Interviewer: The target is a type II toxin-antitoxin system death-on-curing family toxin from Thiothrix: MMEFVLLTVEDVEYLHEQVLYPGELVGFAGDKSLAGVLARVENRLAYGLLSDVFELAATYAVVLAVGHVFNDGNKRTAFAAMNISLVLNGIEPTFDVMEAADLMVKAAQGHMDEPALAEWLRQQVYPTA

The starting antibody Fv, with VH and VL each numbered sequentially, is: VH: EVQLVQSGAEVKKPGESLKISCKASGYNFTYHIIGWVRQMPGKGLEWMGIIEPGKSVIRYSPSFQGQVTISADKSISTAYLQWSSLKASDTAMYYCARQNSTTDDVDYWGQGTLVTVSS VL: DIQMTQSPSSLSASVGDRVTITCQASQDIIDHLNWYQQKPGKAPKLLIYDANTLETGVPSRFSGSGSGTDFTLTISSLQPEDIATYYCQQSRYLNKRTFGQGTKVEIK

Co-folded model of the target and the binder:
Amino acid sequence: MMEFVLLTVEDVEYLHEQVLYPGELVGFAGDKSLAGVLARVENRLAYGLLSDVFELAATYAVVLAVGHVFNDGNKRTAFAAMNISLVLNGIEPTFDVMEAADLMVKAAQGHMDEPALAEWLRQQVYPTA
Amino acid sequence: EVQLVQSGAEVKKPGESLKISCKASGYNFTYHIIGWVRQMPGKGLEWMGIIEPGKSVIRYSPSFQGQVTISADKSISTAYLQWSSLKASDTAMYYCARQNSTTDDVDYWGQGTLVTVSS
Amino acid sequence: DIQMTQSPSSLSASVGDRVTITCQASQDIIDHLNWYQQKPGKAPKLLIYDANTLETGVPSRFSGSGSGTDFTLTISSLQPEDIATYYCQQSRYLNKRTFGQGTKVEIK
């Protein structure tokens, strides 16, 4: 199986800082653990539950969007993590901006499963004729 | 609505084979891990193992490895637990359990299948 | 294998009492700790996931706390319908999703 490049806690904290607008609050909201959220990705990988980079990226997007670990910018951080995980693993993402925004809202509401998002990502990069 | 409907109670003798089922509905069967949980009479819950039906990934708890077989049939959204040779100590309630795909907790349980093994 | 140890094994309390159940993991599980309620003759029901997050529809008198290896379930004001057995479960290690032995809660 191909080895994936994974995001660290430091990587995601850096992404969080980069996506904030002026006046938004940096840092963690309450008792949620970023390490705990990222461990769910590593766990799935370790047990053979992620078959390709799209499933990896989708998992980052969903666990971060739902995890509510930051005061502000949770959806934007989740989207950034999704994109960066694709890039680090050799995939240049080409998304319809409006669809991506809608899917991140759904993910944050708990209305988007990782497999469904992975399938959408796969279709965006490798559309079928 | 998500539902897990298990096959009916079984009364068996030691040495017989058995396959019990858990039929899922209300969601995409291939998107969620299904686990099996044993509860012996008057005892606590014991995790037996999991299947992820989409990738055919099966993992057993160490104490159940080699003792049972977990499988699934995607075409009918059904997970199975089976024994090749039952023992009296297999007498228990058996639950199937759906794992939340994001948080890994069990969000839906089957109603349970009582298996009684006696001579 | 990972071991989950609950305390106490059983307890009796009066309606309105604060009830505390503890769960200890043999290894660091971060916050991957779930609590389930099982009433007699019924399948278990999820109460809390991620150590401290209430499942939808669970009364606010239930709360969870802890991280690492030591976790607590609290019922702030015990009600008659809370008579049940409560189980902790770790979900950090997928092929070792072990349960605690359970805590039976009864009304005096």

Designer: All structures and binding effects here are computational predictions, not experimental measurements.

Interviewer: The first step combines VH H to Q at position 32, R to S at 59 and S to T at 101 with VL R to P at 92. How does that affect recognition of the target?

Designer: Predicted recognition suffers, so the start remains the working design. VH 59 loses its hydrogen bond to the target's Y47 backbone, VH 101 its bond to target E114, and VH 32 a faint contact with target D113. VL P92 keeps the backbone bond to target N43. No edit can be blamed individually.

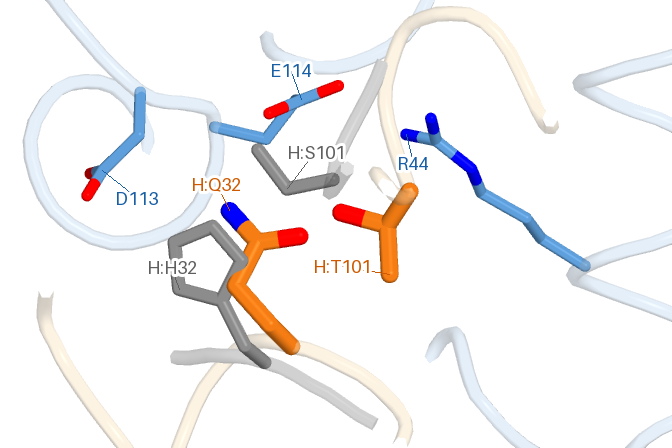
VH S to T at 101 and H to Q at 32, with old side chains gray, new ones orange, and target R44, D113 and E114 blue. Dashes in these pictures mark polar contacts in a single prediction; some don't hold up in repeat predictions, and the text doesn't count them.

Interviewer: Does VH Y to H at position 31 weaken or strengthen the association?

Designer: It strengthens it in the model, and H31 joins the working design. Tyrosine rests against target P115 and A116. Histidine keeps P115 and gives up A116, but lies against target D113 and hydrogen-bonds to it. A smaller polar ring seems to suit this acidic spot.

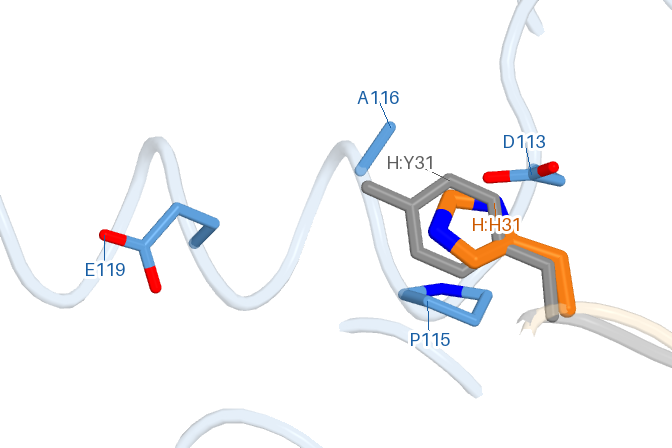
VH Y to H at 31, beside target D113, P115 and A116.

Interviewer: Is VL I to A at position 30 predicted to strengthen or weaken binding?

Designer: It is predicted to weaken it, so isoleucine stays. Isoleucine covers A35 and G36 on a target helix, whereas alanine only grazes G36. Such small target residues probably leave a surface that takes a larger side chain to cover.

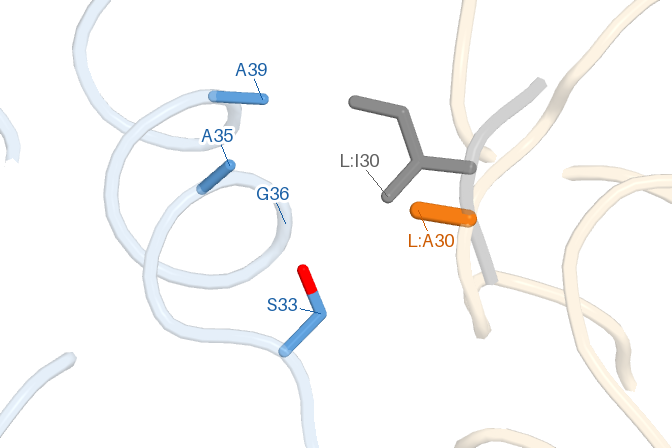
VL I to A at 30, beside target A35, G36 and A39.

Interviewer: What happens to recognition with VH S to A at position 101 and T to I at 103, plus VL H to G at 32 and N to T at 52?

Designer: Predicted recognition suffers badly, and none is kept. Glycine removes the VL H32 ring, which sits against target G36, A39 and R40 and bonds to the G36 backbone. Hydrogen bonds also disappear from VH 101 to target E114, VH 103 to target R40, and VL 52 to target D31. Even the unedited VH D104 loses its salt bridge to R40, so disruption around that arginine is a plausible cause.

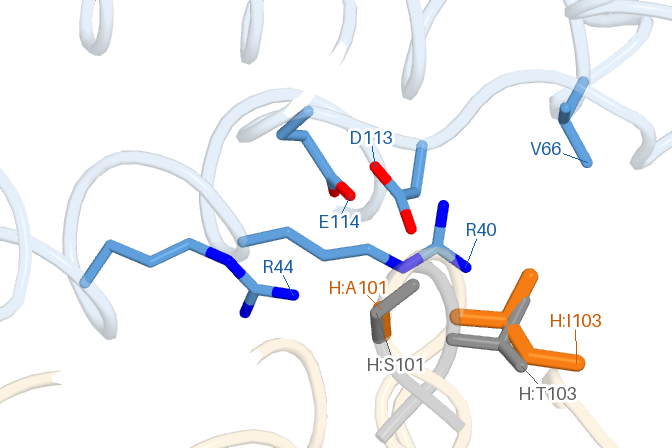
VH S to A at 101 and T to I at 103, with target R40, R44, V66 and E114.

Interviewer: Does VL T to D at position 53 weaken or strengthen the association?

Designer: It does neither in the prediction, so threonine stays. A hydrogen bond to target K32 becomes a salt bridge. The added attraction may be offset by the cost of taking water away from the charges.

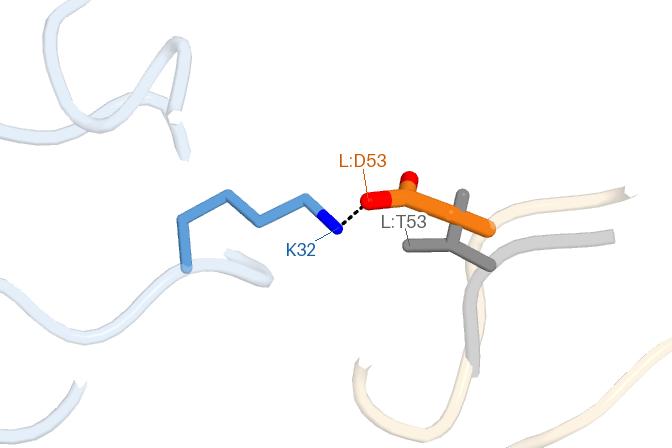
VL T to D at 53, beside target K32.

Interviewer: Is VH K to N at position 55 expected to strengthen or weaken binding?

Designer: It is expected to weaken it greatly, so lysine stays. Lysine lays its long hydrocarbon stem along target L49 and L50 and ends in a salt bridge with target E55. Short, neutral asparagine only brushes target G48 and L49, suggesting that reach and charge both matter.

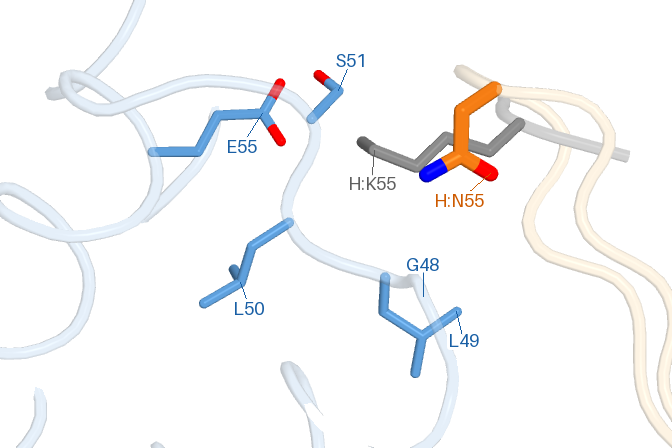
VH K to N at 55, with target G48, L49, L50 and E55.

Interviewer: Could you help me understand how VL I to Y at position 30 affects recognition?

Designer: Predicted recognition improves, and Y30 enters the working design. The ring covers target A35 and G36 and extends to A39, which fits the idea that this helix rewards broad coverage. Elsewhere, VH H31 and R59 settle against target A116 and Y47 respectively, and VL D50 gains a backbone hydrogen bond with target K32.

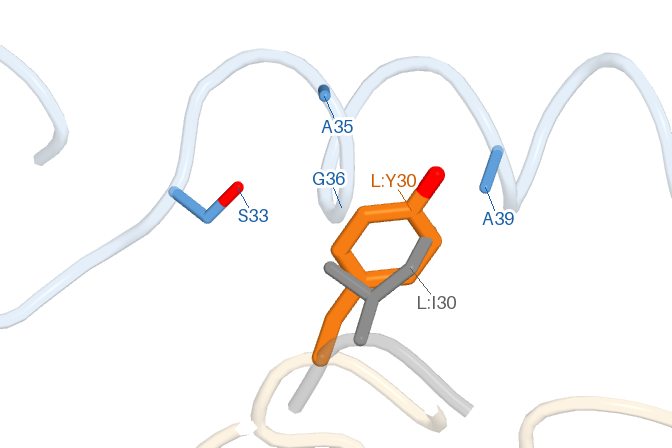
VL I to Y at 30, beside target A35, G36 and A39.

Interviewer: Does VH T to K at position 102 weaken or strengthen the association?

Designer: It weakens the modelled association, so threonine stays. Threonine nestles against target V62, V63 and V66 while hydrogen-bonding to target E114. Lysine loses V63 and that bond, and forms no salt bridge in return. Its length and charge probably fit poorly among the valines.

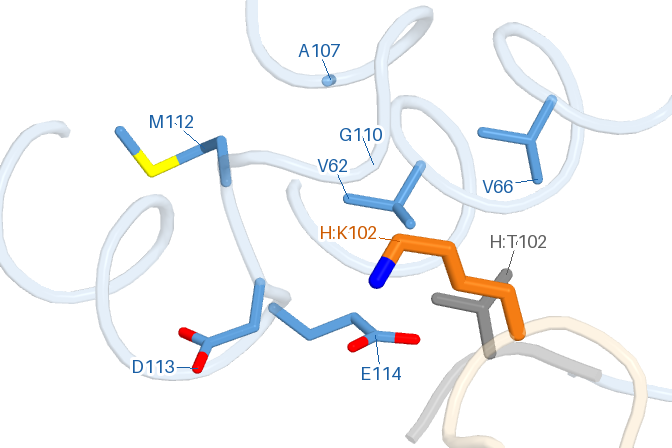
VH T to K at 102, with target V62, V66 and E114.

Interviewer: Is VL N to D at position 95 predicted to strengthen or weaken binding?

Designer: Neither; predicted binding stays about the same, and asparagine remains. These similarly shaped residues both lean on target Y47 and hydrogen-bond to it, so the charge appears to add little.

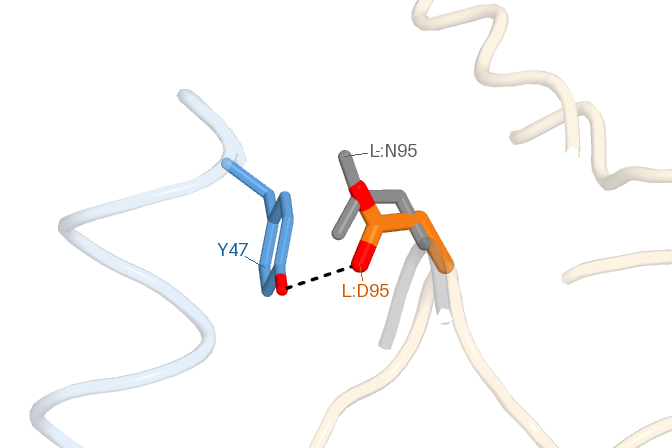
VL N to D at 95, beside target Y47.

Interviewer: How does VL Y to F at position 93 affect recognition?

Designer: Computed recognition looks essentially the same, and tyrosine stays. Either ring only skims target N43 and Y47, so the hydroxyl seems to do little at the interface.

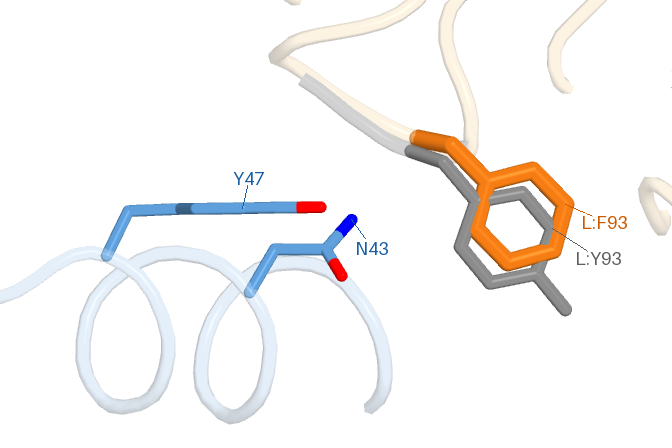
VL Y to F at 93, near target N43 and Y47.

Interviewer: Take VH S to P at position 101, T to Y at 103 and D to E at 104, with VL D to I at 50. Does this step weaken or strengthen the association?

Designer: It weakens it in the model, and the set is dropped. VH E104 keeps the salt bridge to target R40 but trades the one to R44 for a hydrogen bond to N43. VL I50 loses its bridge to R40 and its backbone bond with target K32, while VH P101 loses the bond to target E114. VH Y103 gains contact with target V66, and VL R92 a bridge to target E42, apparently without making up the difference.

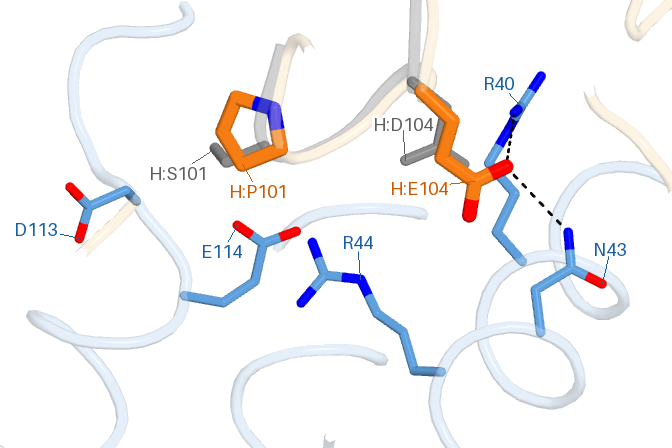
VH D to E at 104 and S to P at 101, with target R40, N43, R44 and E114.

Interviewer: Is VH H to R at position 31 predicted to strengthen or weaken binding?

Designer: It is predicted to weaken it, so histidine stays. Arginine turns the hydrogen bond with target D113 into a salt bridge, but loses contact with target A116, and VH S101 loses its bond to target E114. A compact fit may matter more here than pairing charges.

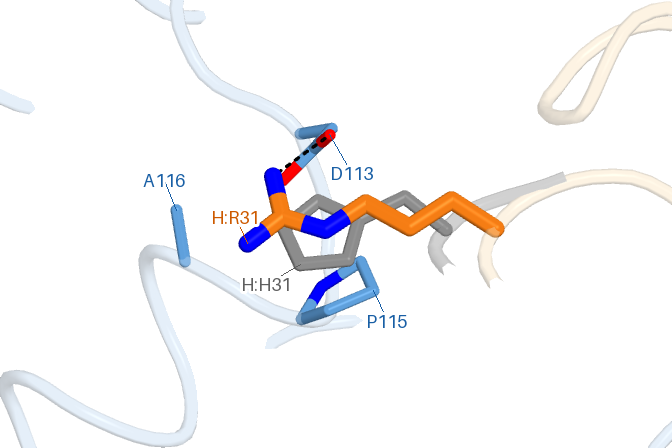
VH H to R at 31, beside target D113, P115 and A116.

Interviewer: What does VH T to I at position 102 do to recognition?

Designer: Predicted recognition is essentially unchanged, and threonine remains. Isoleucine keeps contact with target V62, V63 and V66. Target E114 loses its hydrogen bonds from VH 101 and 102 but gains a salt bridge with VH K55, which may compensate. Taken with the lysine result, this suggests that fitting the valines is the position's main job.

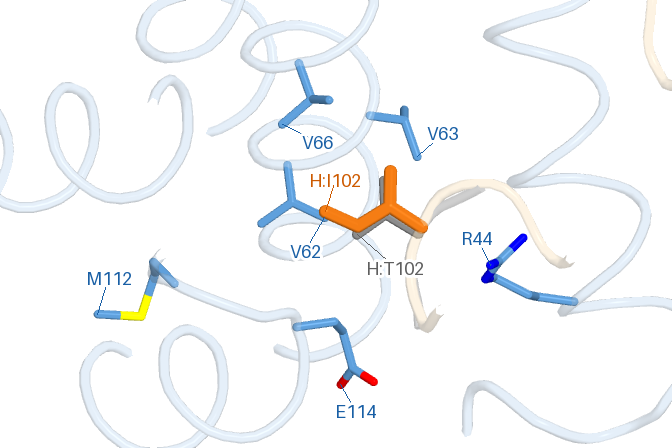
VH T to I at 102, with target V62, V63, V66 and E114.

Interviewer: Does VH V to M at position 57 weaken or strengthen the association?

Designer: It does neither in the model, so valine stays. Both side chains rest on target L49, and the longer methionine finds no additional partner.

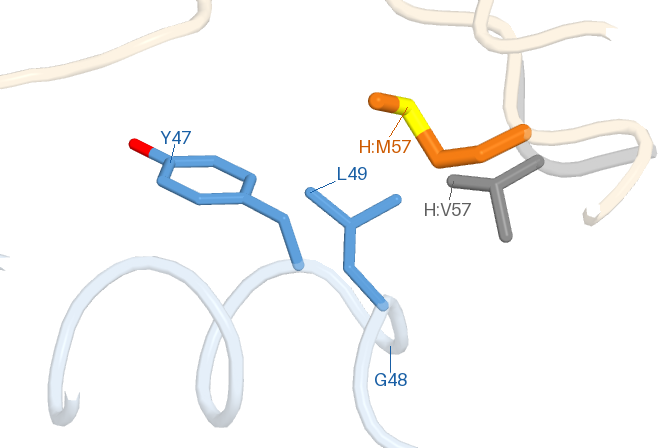
VH V to M at 57, near target Y47, G48 and L49.

Interviewer: Is binding expected to strengthen or weaken with VH R to N at position 59, plus VL Y to V at 30, D to N at 31 and Y to N at 93?

Designer: It is expected to weaken sharply, and the working design is unchanged. VH N59 lets go of target Y47, VL V30 keeps target G36 but loses A35 and A39, and VL N31 gives up a salt bridge to target K32. VL N93 does gain a hydrogen bond to Y47. The reduced helix coverage echoes alanine at VL 30, though this step cannot separate the causes.

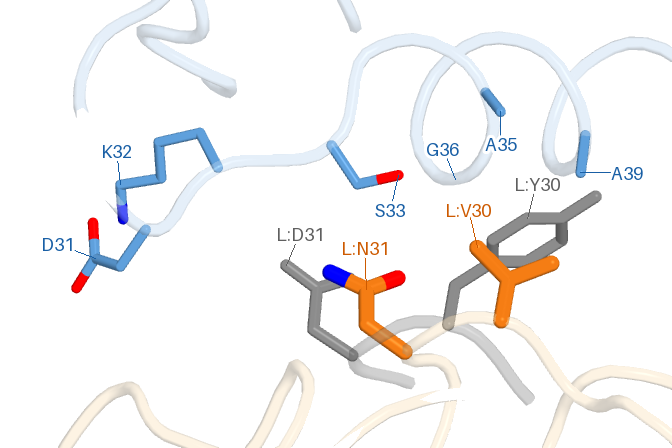
VL Y to V at 30 and D to N at 31, with target K32, A35, G36 and A39.

Interviewer: How does recognition respond to VH E to H at position 52, together with VL T to D at 53, S to D at 91 and R to S at 97?

Designer: Predicted recognition improves, and all four edits join the working design. VL D53 and D91 form salt bridges with target K32 and R40 respectively, where the old residues hardly reach the target. VH 52 lies against target L49 before and after, and VL 97 has no lasting target contact either way. Better charge matching is plausible, but D53 alone makes little difference in an earlier step, and no single edit can take the credit.

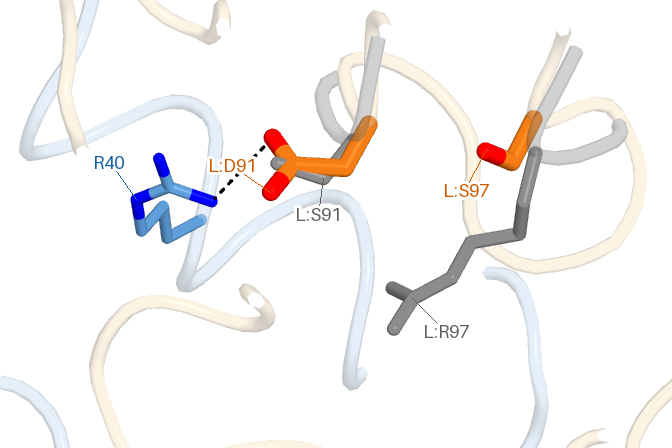
VL S to D at 91 and R to S at 97, with target R40.

Interviewer: Does VH T to M at position 103 weaken or strengthen the association?

Designer: It does neither in the prediction, so threonine stays. Methionine keeps the backbone hydrogen bond with target R40 and adds packing against R40 and V66. The contacts do not explain why this brings no gain.

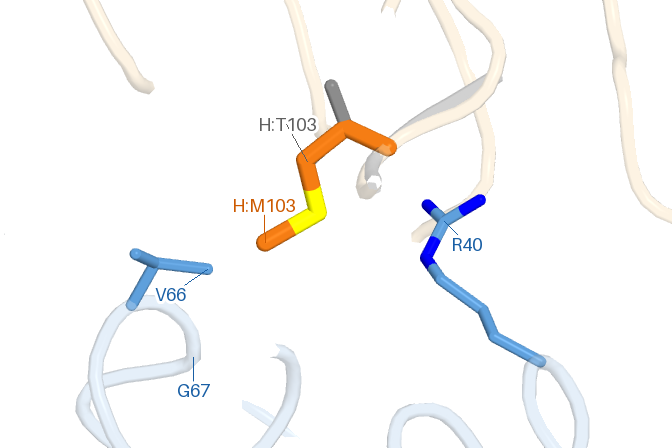
VH T to M at 103, beside target R40 and V66.

Interviewer: Which design comes out best overall?

Designer: The one carrying VH H31 and H52 with VL Y30, D53, D91 and S97. Its modelled interface is confident, and it is predicted to bind far better than the start: VH: EVQLVQSGAEVKKPGESLKISCKASGYNFTHHIIGWVRQMPGKGLEWMGIIHPGKSVIRYSPSFQGQVTISADKSISTAYLQWSSLKASDTAMYYCARQNSTTDDVDYWGQGTLVTVSS VL: DIQMTQSPSSLSASVGDRVTITCQASQDIYDHLNWYQQKPGKAPKLLIYDANDLETGVPSRFSGSGSGTDFTLTISSLQPEDIATYYCQQDRYLNKSTFGQGTKVEIK

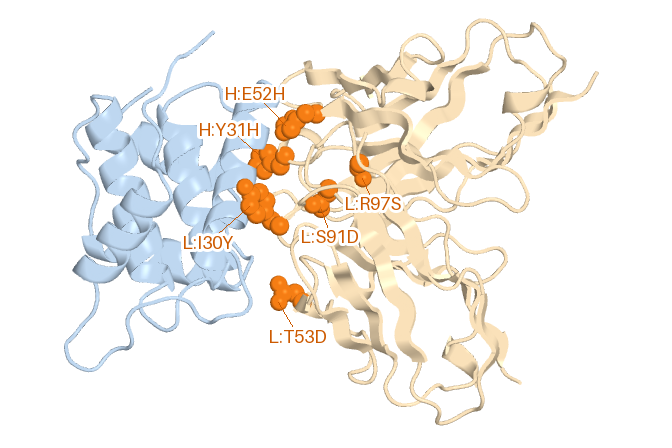
The whole final complex, with the target pale blue, the binder pale orange and side chains that differ from the start as orange spheres.

Interviewer: What does this target want from a binder?

Designer: The predictions favor a broad aromatic side chain at VL 30 over target A35, G36 and A39, and a compact, hydrogen-bonding histidine at VH 31 beside target D113. They favor a long, positive residue at VH 55, reaching past target L49 to E55, and threonine or isoleucine at VH 102 against the target's valines.

Less certainly, because the evidence comes from combined edits, they favor aspartates facing target K32, R40 and R44, at VH 104 and VL 31, 50, 53 and 91. The same caution applies to keeping VL H32 on the target helix, VH R59 against target Y47 and VH S101 near target E114.

They disfavor shrinking VL 30, asparagine at VH 55, lysine at VH 102 and arginine at VH 31. An added salt bridge or a longer side chain does not by itself ensure better predicted binding.